User: The target is a Rieske [2Fe-2S] domain-containing protein: MGKHIIGPVGQFSDGTVKIVDLEGKSVGIVCTGGKFYALRNLCPHQGGPACGGIFPTLKAAIQANGRIVEYNDYEEPVVSCPWHGWEFDVKTGECLADRTRRIAVYDATIENDSVIVTIP

The starting design is a 90-residue minibinder: SEYMRQRKRFLAILQALAELEPEARAALIQAMIEANGNGDFQERMRQLGEIHEEAGDDHDKLMALGNRFMDSMTEEQFSEFFQDMMAHLQ

In silico complex, binder last:
């Protein structure tokens, strides 16, 4: 089990993903909503880079007239693999399209103004 | 891919349909069945209604059944079904 110092909080911009190698694993460090998350950057589909970018979750609602509106939910961010567009919930690692698949989520904390990721 | 994007949109729509009152959802599904004379489309819309009845309020079950529904079709069959459904909803 290893704690890894990623870098000072101030070097991260909201809405960004930084890819790092921790213990031989490619890990995406996600900065969004004033928080930090760490996810395995390995898509279970075909092994592509799961943390290719950060996006809101696509949602839909049925209007009173029976028509649909599609909208972005910025309170539920996802990372997306650019190979086939698979999306993973940043908080849980779950694939939105197939809940039987997920990517690993690692503990990300802030200590002494530095982002710390723990690999179990 | 366009297919994977359509799958994501379908699951979002499935959840939106689940948020309707059961009678309103049934009426919307029936309206789509009646608007399209294609028997394959009609049967698939009936299956979509059955998915919601089986899942009830269980979100995980709804997503699993939605994925199986999509997986029962070829990519071309699903794309055609999805486009026909969206033509009514948009």
């Amino acid at each position: 089990m290893g704690k890894h110092i990623i870098g000072p909080v101030g070097q991260f911009s909201d809405g960004t993903v930084k890819i790092v190698d921790l213990e031989g694993k490619s890990v995406g460090i996600v900065c969004t909503g004033g928080k930090f998350y760490a996810l395995r950057n390995l898509c279970p589909h075909q092994g592509g880079p799961a943390c290719g970018g950060i996006f809101p979750t696509l949602k839909a609602a049925i209007q009173a007239n029976g028509r649909i509106v599609e909208y972005n939910d910025y309170e539920e961010p996802v990372v997306s693999c650019p190979w086939h567009g698979w999306e993973f919930d940043v908080k849980t690692g779950e694939c939105l399209a197939d809940r039987t698949r997920r990517i690993a989520v690692y503990d990300a904390t802030i200590e002494n103004d530095s982002v710390i990721v723990t690999i179990p | 891919s366009e297919y994977m994007r359509q799958r994501k949109r379908f699951l979002a729509i499935l959840q939106a349909l689940a948020e309707l009152e059961p009678e309103a959802r049934a009426a919307l599904i029936q309206a789509m069945i009646e608007a399209n004379g294609n028997g394959d489309f009609q049967e698939r819309m009936r299956q979509l209604g059955e998915i919601h009845e089986e899942a009830g309020d269980d979100h995980d079950k709804l997503m699993a059944l939605g994925n199986r529904f999509m997986d029962s079709m070829t990519e071309e069959q699903f794309s055609e079904f999805f486009q026909d459904m969206m033509a009514h909803l948009q």

Where does it sit?

Model: Mainly through helix 1, it lies against target strands that include Leu58 to Ile62, Ile68, Glu70, Trp86 and Glu87, and the target loop from Leu96 to Thr100. Nothing here is measured in a lab: the structures are predicted, and each effect is judged from a model's assessment of the interface.

User: What does K8E do? Binder Lys8, in helix 1, forms a salt bridge with target Glu87.

Model: Predicted binding is improved, and this becomes the template. Glu8 packs on target Leu96, despite the like charge of Glu87 nearby. Binder Ser1 gains a backbone hydrogen bond with target His84, while binder Met4 and Arg7 engage target Ala97, whose backbone bonds to Arg7 instead of binder Asn67. A better seated helix may outweigh the lost salt bridge.

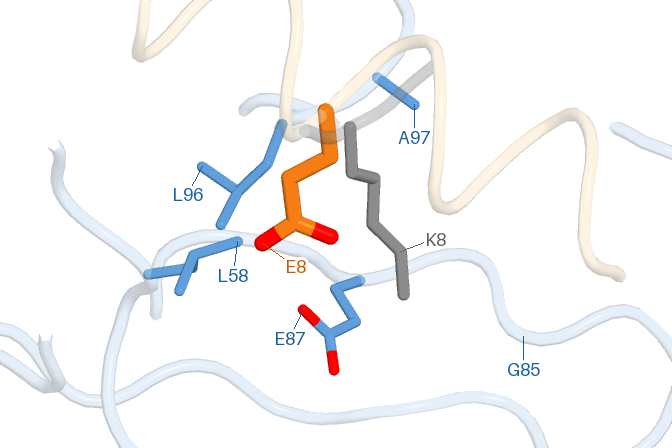
K8E near target Glu87, Leu96 and Ala97, with the old side chain gray, the new one orange and target residues blue. The close-ups each come from a single predicted structure, whose polar contacts are dashed; the text counts only contacts that most of the models share.

User: And I13Q? Ile13, also in helix 1, rests on target Ile68.

Model: It ranks worse, so Ile13 stays. Glutamine still touches Ile68 and hydrogen-bonds to target Glu70, but binder Met4 and Asn67 lose contacts with the target loop. A hydrophobic partner probably suits Ile68 better.

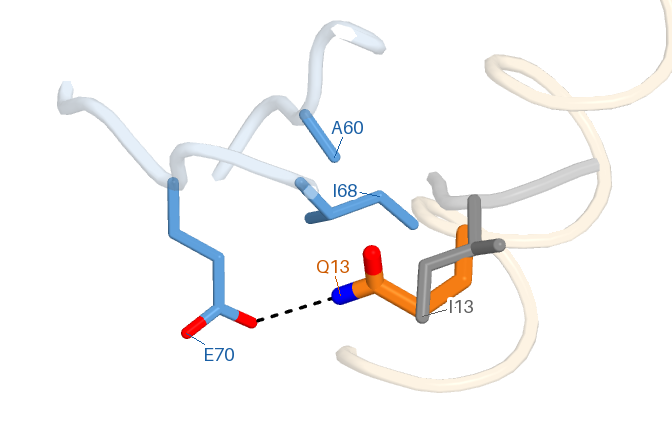
I13Q beside target Ala60, Ile68 and Glu70.

User: Further along that helix, Ala16 lies against target Ala60, Ala61 and Ile62. How does A16W fare?

Model: Predicted binding is sharply reduced, and the model cannot place the binder reliably. There is probably no room for an indole where a methyl group meets the strand.

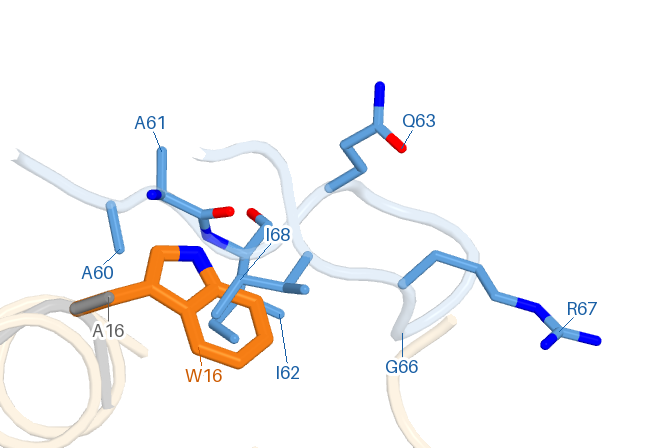
A16W laid onto the earlier design's pose, near target Ala60, Ala61 and Ile62.

User: What about R9K? Arg9 in helix 1 packs on target Leu58 and pairs with target Glu70.

Model: Predicted binding is unchanged, and the template keeps arginine. Lysine touches Leu58 without forming the salt bridge, suggesting that the ion pair contributes little.

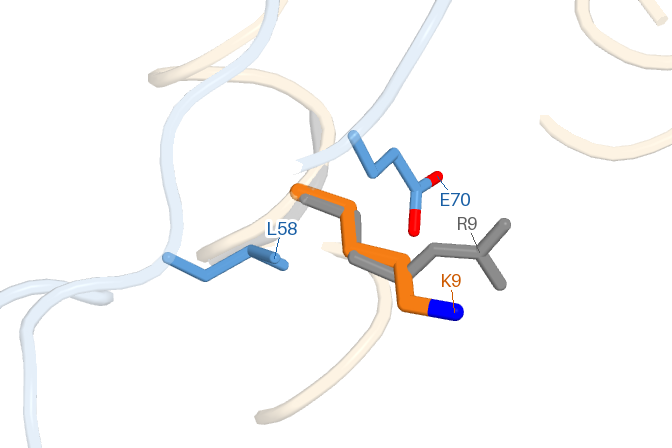
R9K with target Leu58 and Glu70.

User: In helix 4, Asn67 touches target Asp98 and hydrogen-bonds to the backbone of target Arg99. What happens with N67V?

Model: That ranks worse and is dropped. Valine still meets Asp98, but its side chain cannot make the hydrogen bond. Binder Met4 also leaves target Ala97, so the cost may be spread across the interface.

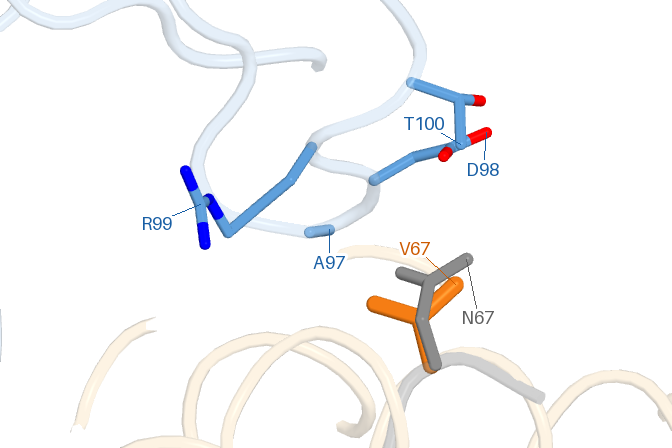
N67V beside target Asp98 and Arg99.

User: Does A16I change things, where alanine meets target Ala60 to Ile62?

Model: It ranks far worse. Isoleucine touches the same residues, but binder Ala12 loses target Lys59, binder Leu17 loses target Ile62, and Met4 comes off the loop. The extra bulk seems to prop the helix away, so Ala16 stays.

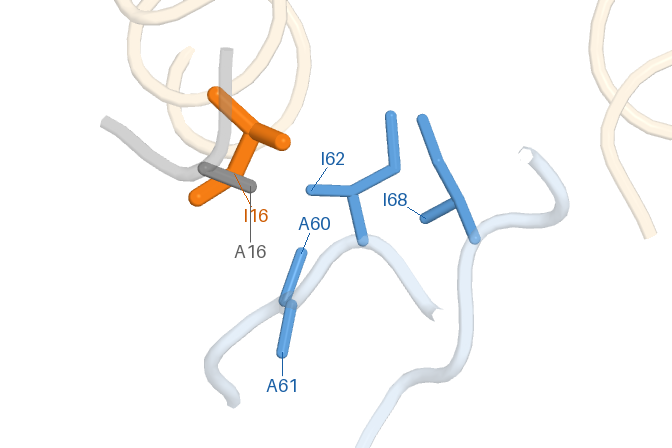
A16I against target Ala60, Ala61 and Ile62.

User: Next is E8Y. Glu8 sits on target Leu96, close to target Glu87.

Model: Predicted binding falls steeply, and glutamate is kept. Tyrosine bonds to the Glu87 backbone and packs on target Glu87, Leu96 and Ala97, yet binder Met4 and Arg7 both lose Ala97. The ring apparently makes its contacts at its neighbors' expense.

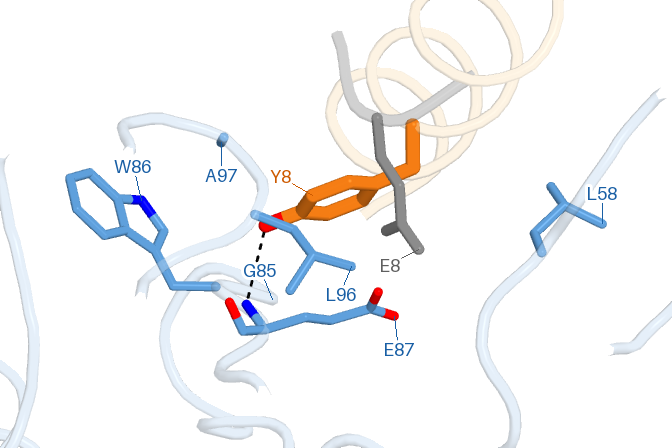
E8Y among target Glu87, Leu96 and Ala97.

User: How about N67F, replacing the asparagine that meets target Asp98 and the Arg99 backbone?

Model: It ranks about level, leaving the template as it is. Phenylalanine packs on target Ala97 and Arg99, while binder Arg7 and Met63 lose some packing. The ring may make up for the missing hydrogen bond in a way valine cannot.

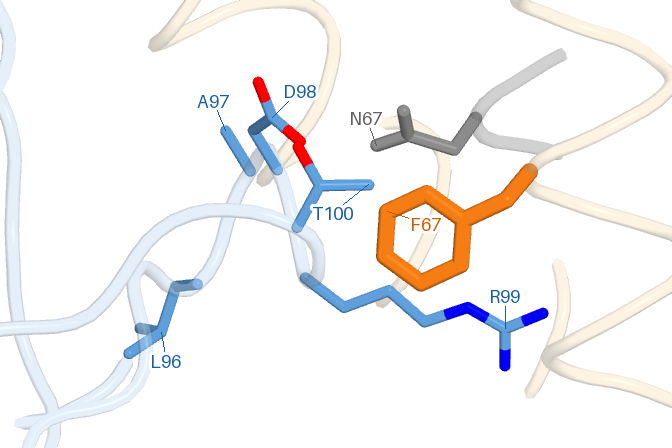
N67F by target Ala97, Asp98 and Arg99.

User: Leu11, in helix 1, packs on target Ala97. What does L11F give?

Model: Predicted binding is improved, and the template now carries K8E/L11F. Phenylalanine keeps Ala97 and reaches target Arg99, while binder Glu8 adds packing on target Glu87. The broad ring likely covers more of the loop.

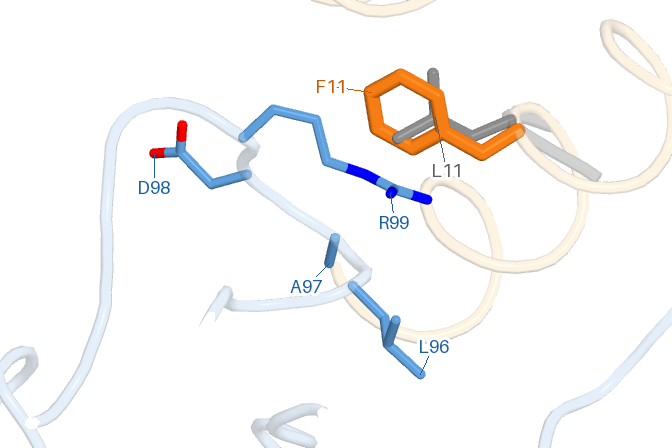
L11F against target Ala97 and Arg99.

User: And E8W? Glu8 now packs on target Glu87, Leu96 and Ala97.

Model: This ranks much worse and is set aside. Tryptophan lies on target Val78 and Glu87, giving up Leu96 and Ala97. It may be too large to fit beside the loop.

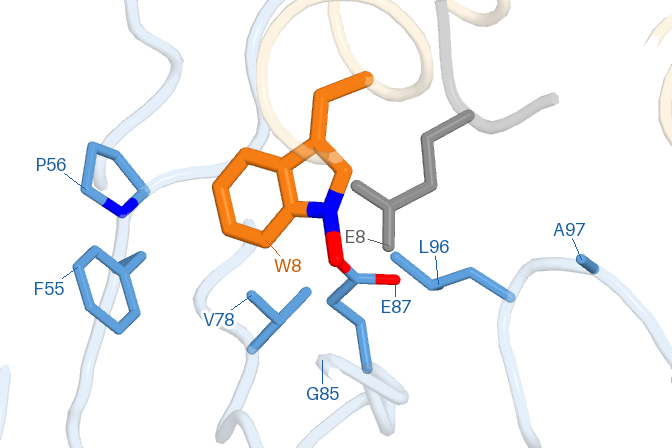
E8W with target Val78, Glu87, Leu96 and Ala97.

User: Arg7, in helix 1, packs on target Ala97 and hydrogen-bonds to its backbone. What follows from R7I?

Model: Predicted binding is greatly reduced, so Arg7 remains. Isoleucine only grazes Ala97, and binder Ser1, Met4 and Glu8 lose contacts too. Arginine's reach and hydrogen bond probably anchor this end of the helix.

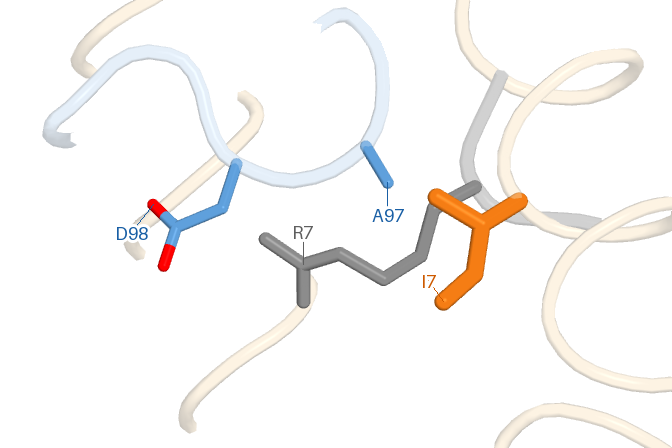
R7I near target Ala97 and Asp98.

User: What does E8R do, in place of the glutamate touching target Glu87, Leu96 and Ala97?

Model: It ranks far worse and is not kept. Arginine forms a salt bridge with Glu87 and reaches target Phe55 and Pro56, but leaves Leu96 and Ala97, while binder Ser1 loses target His84. As with lysine, matching charges seems to matter less than fitting against the loop.

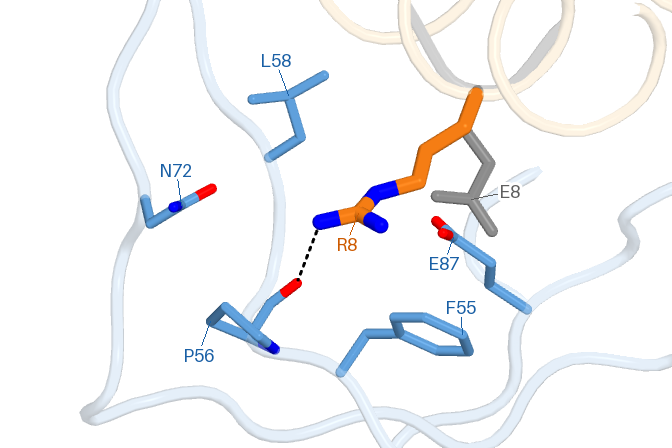
E8R near target Phe55, Pro56 and Glu87, with the old binder laid onto the new pose.

User: Phe11 covers target Ala97 and Arg99. How does F11Q compare?

Model: There is a large drop in predicted binding, so Phe11 stays. Glutamine hardly meets the loop, and binder Asn67 loses its bond to the Arg99 backbone. Together with leucine's result, this suggests a need for a broad nonpolar surface.

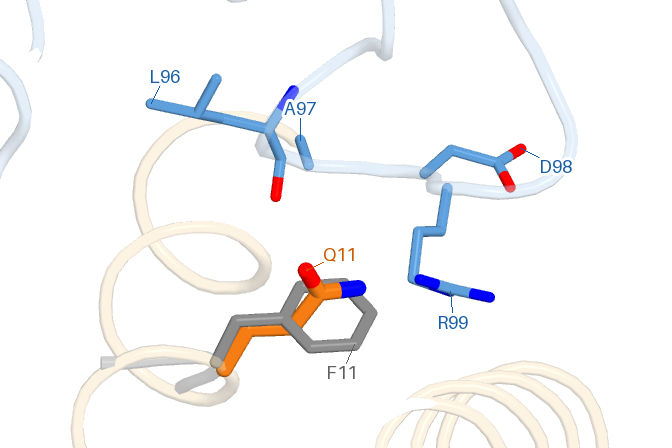
F11Q beside target Leu96 through Arg99.

User: At the binder's C-terminus, Gln90 just brushes target Arg67, Ile68 and Glu70. What about Q90H?

Model: Predicted binding is essentially unchanged, and the mutation is not adopted. His90 hydrogen-bonds to target Arg67 through its own backbone, which needs no particular side chain.

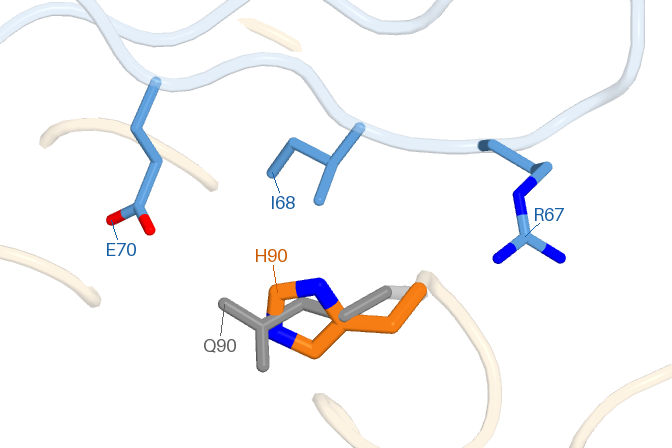
Q90H near target Arg67, Ile68 and Glu70.

User: And E8F, again replacing the contacts with target Glu87, Leu96 and Ala97?

Model: It ranks far below the template, which keeps Glu8. Phenylalanine packs on target Gly85 and Glu87, and binder Met4 and Arg7 lose target Ala97. As with tyrosine, the ring seems to unsettle the helix.

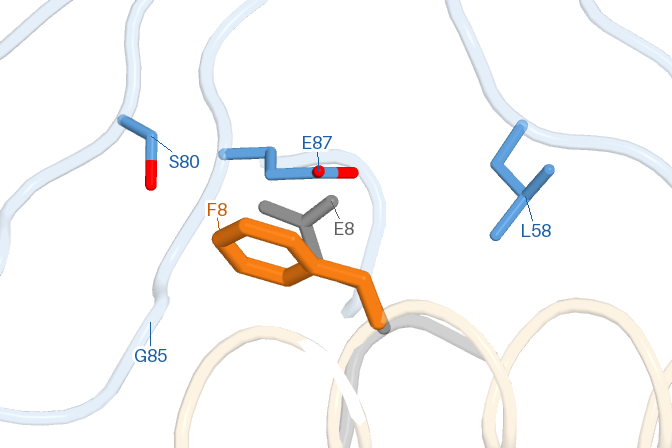
E8F near target Gly85 and Glu87, with the old binder laid onto the new pose.

User: Met4, early in helix 1, packs on target Trp86 and Ala97. Does M4H matter?

Model: The two rank about equally, and methionine stays. Histidine touches the same residues, so it apparently fills the space just as well.

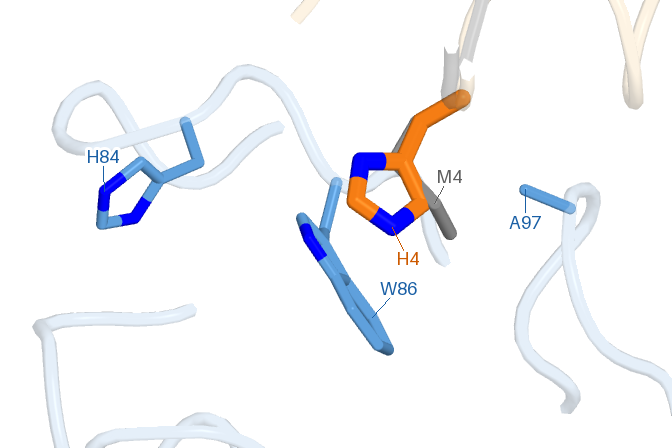
M4H with target His84, Trp86 and Ala97.

User: Ala12, in the middle of that helix, touches target Lys59. What happens with A12Y?

Model: Predicted binding is strongly reduced, so alanine is retained. Tyrosine spreads over target Thr57, Leu58 and Lys59. The contacts alone do not explain the drop, though crowding against the strand is plausible.

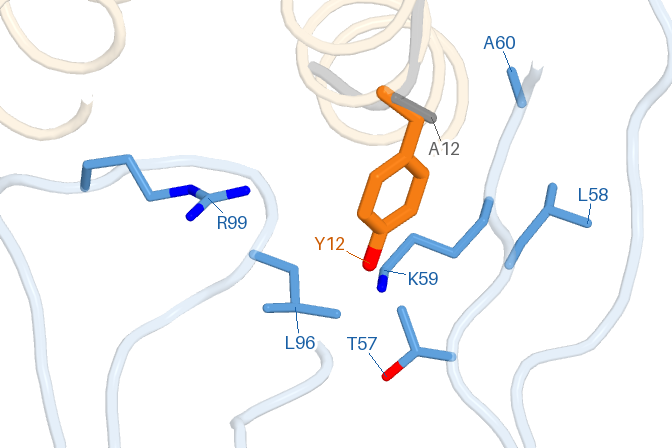
A12Y along target Thr57, Leu58 and Lys59.

User: What about A64E? Ala64, in helix 4, has no lasting contact with the target.

Model: Predicted binding holds steady, and the template is left alone. Glutamate finds no steady partner either, which likely explains the lack of effect.

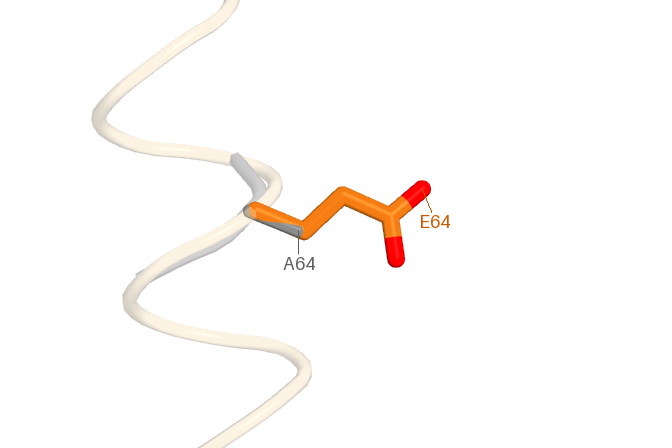
A64E, with no target residue close enough to be drawn.

User: Which design is best overall?

Model: K8E/L11F, which ranks far better than the start and has a confidently predicted interface: SEYMRQRERFFAILQALAELEPEARAALIQAMIEANGNGDFQERMRQLGEIHEEAGDDHDKLMALGNRFMDSMTEEQFSEFFQDMMAHLQ

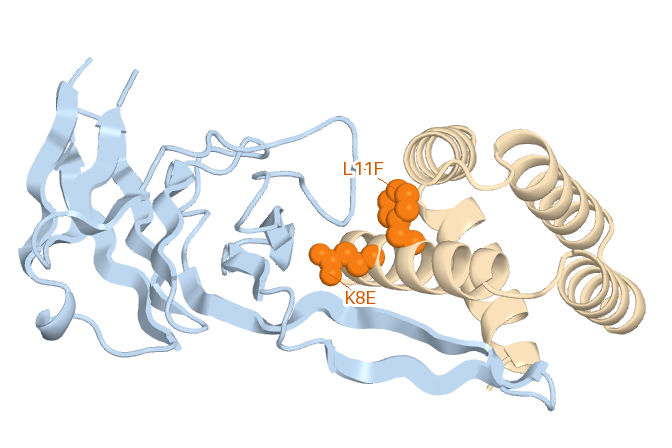
The final complex, with the target pale blue, the binder pale orange and the side chains that differ from the start as orange spheres.

User: So what does this target want from a binder?

Model: The predictions favor a helix lying close against the strands and firmly seated on the target's Leu96 to Arg99 loop. On the binder, that means arginine at 7 to bond to the loop backbone, glutamate at 8 and phenylalanine at 11. Along the strands, they favor alanine at 12 and 16 and a hydrophobic residue at 13. Binder Leu17 and Leu20 also cover target Ile62, and binder Leu89 pairs with the backbone of target Ile68, though none is tested by mutation.

Binder positions 4, 9, 64 and 90 tolerate the substitutions tried, and 67 accepts asparagine or phenylalanine more readily than valine. The predictions argue against bulk at 12 or 16, glutamine at 11 or 13, isoleucine at 7, and aromatic or positive residues at 8, even when these offer a new hydrogen bond or salt bridge.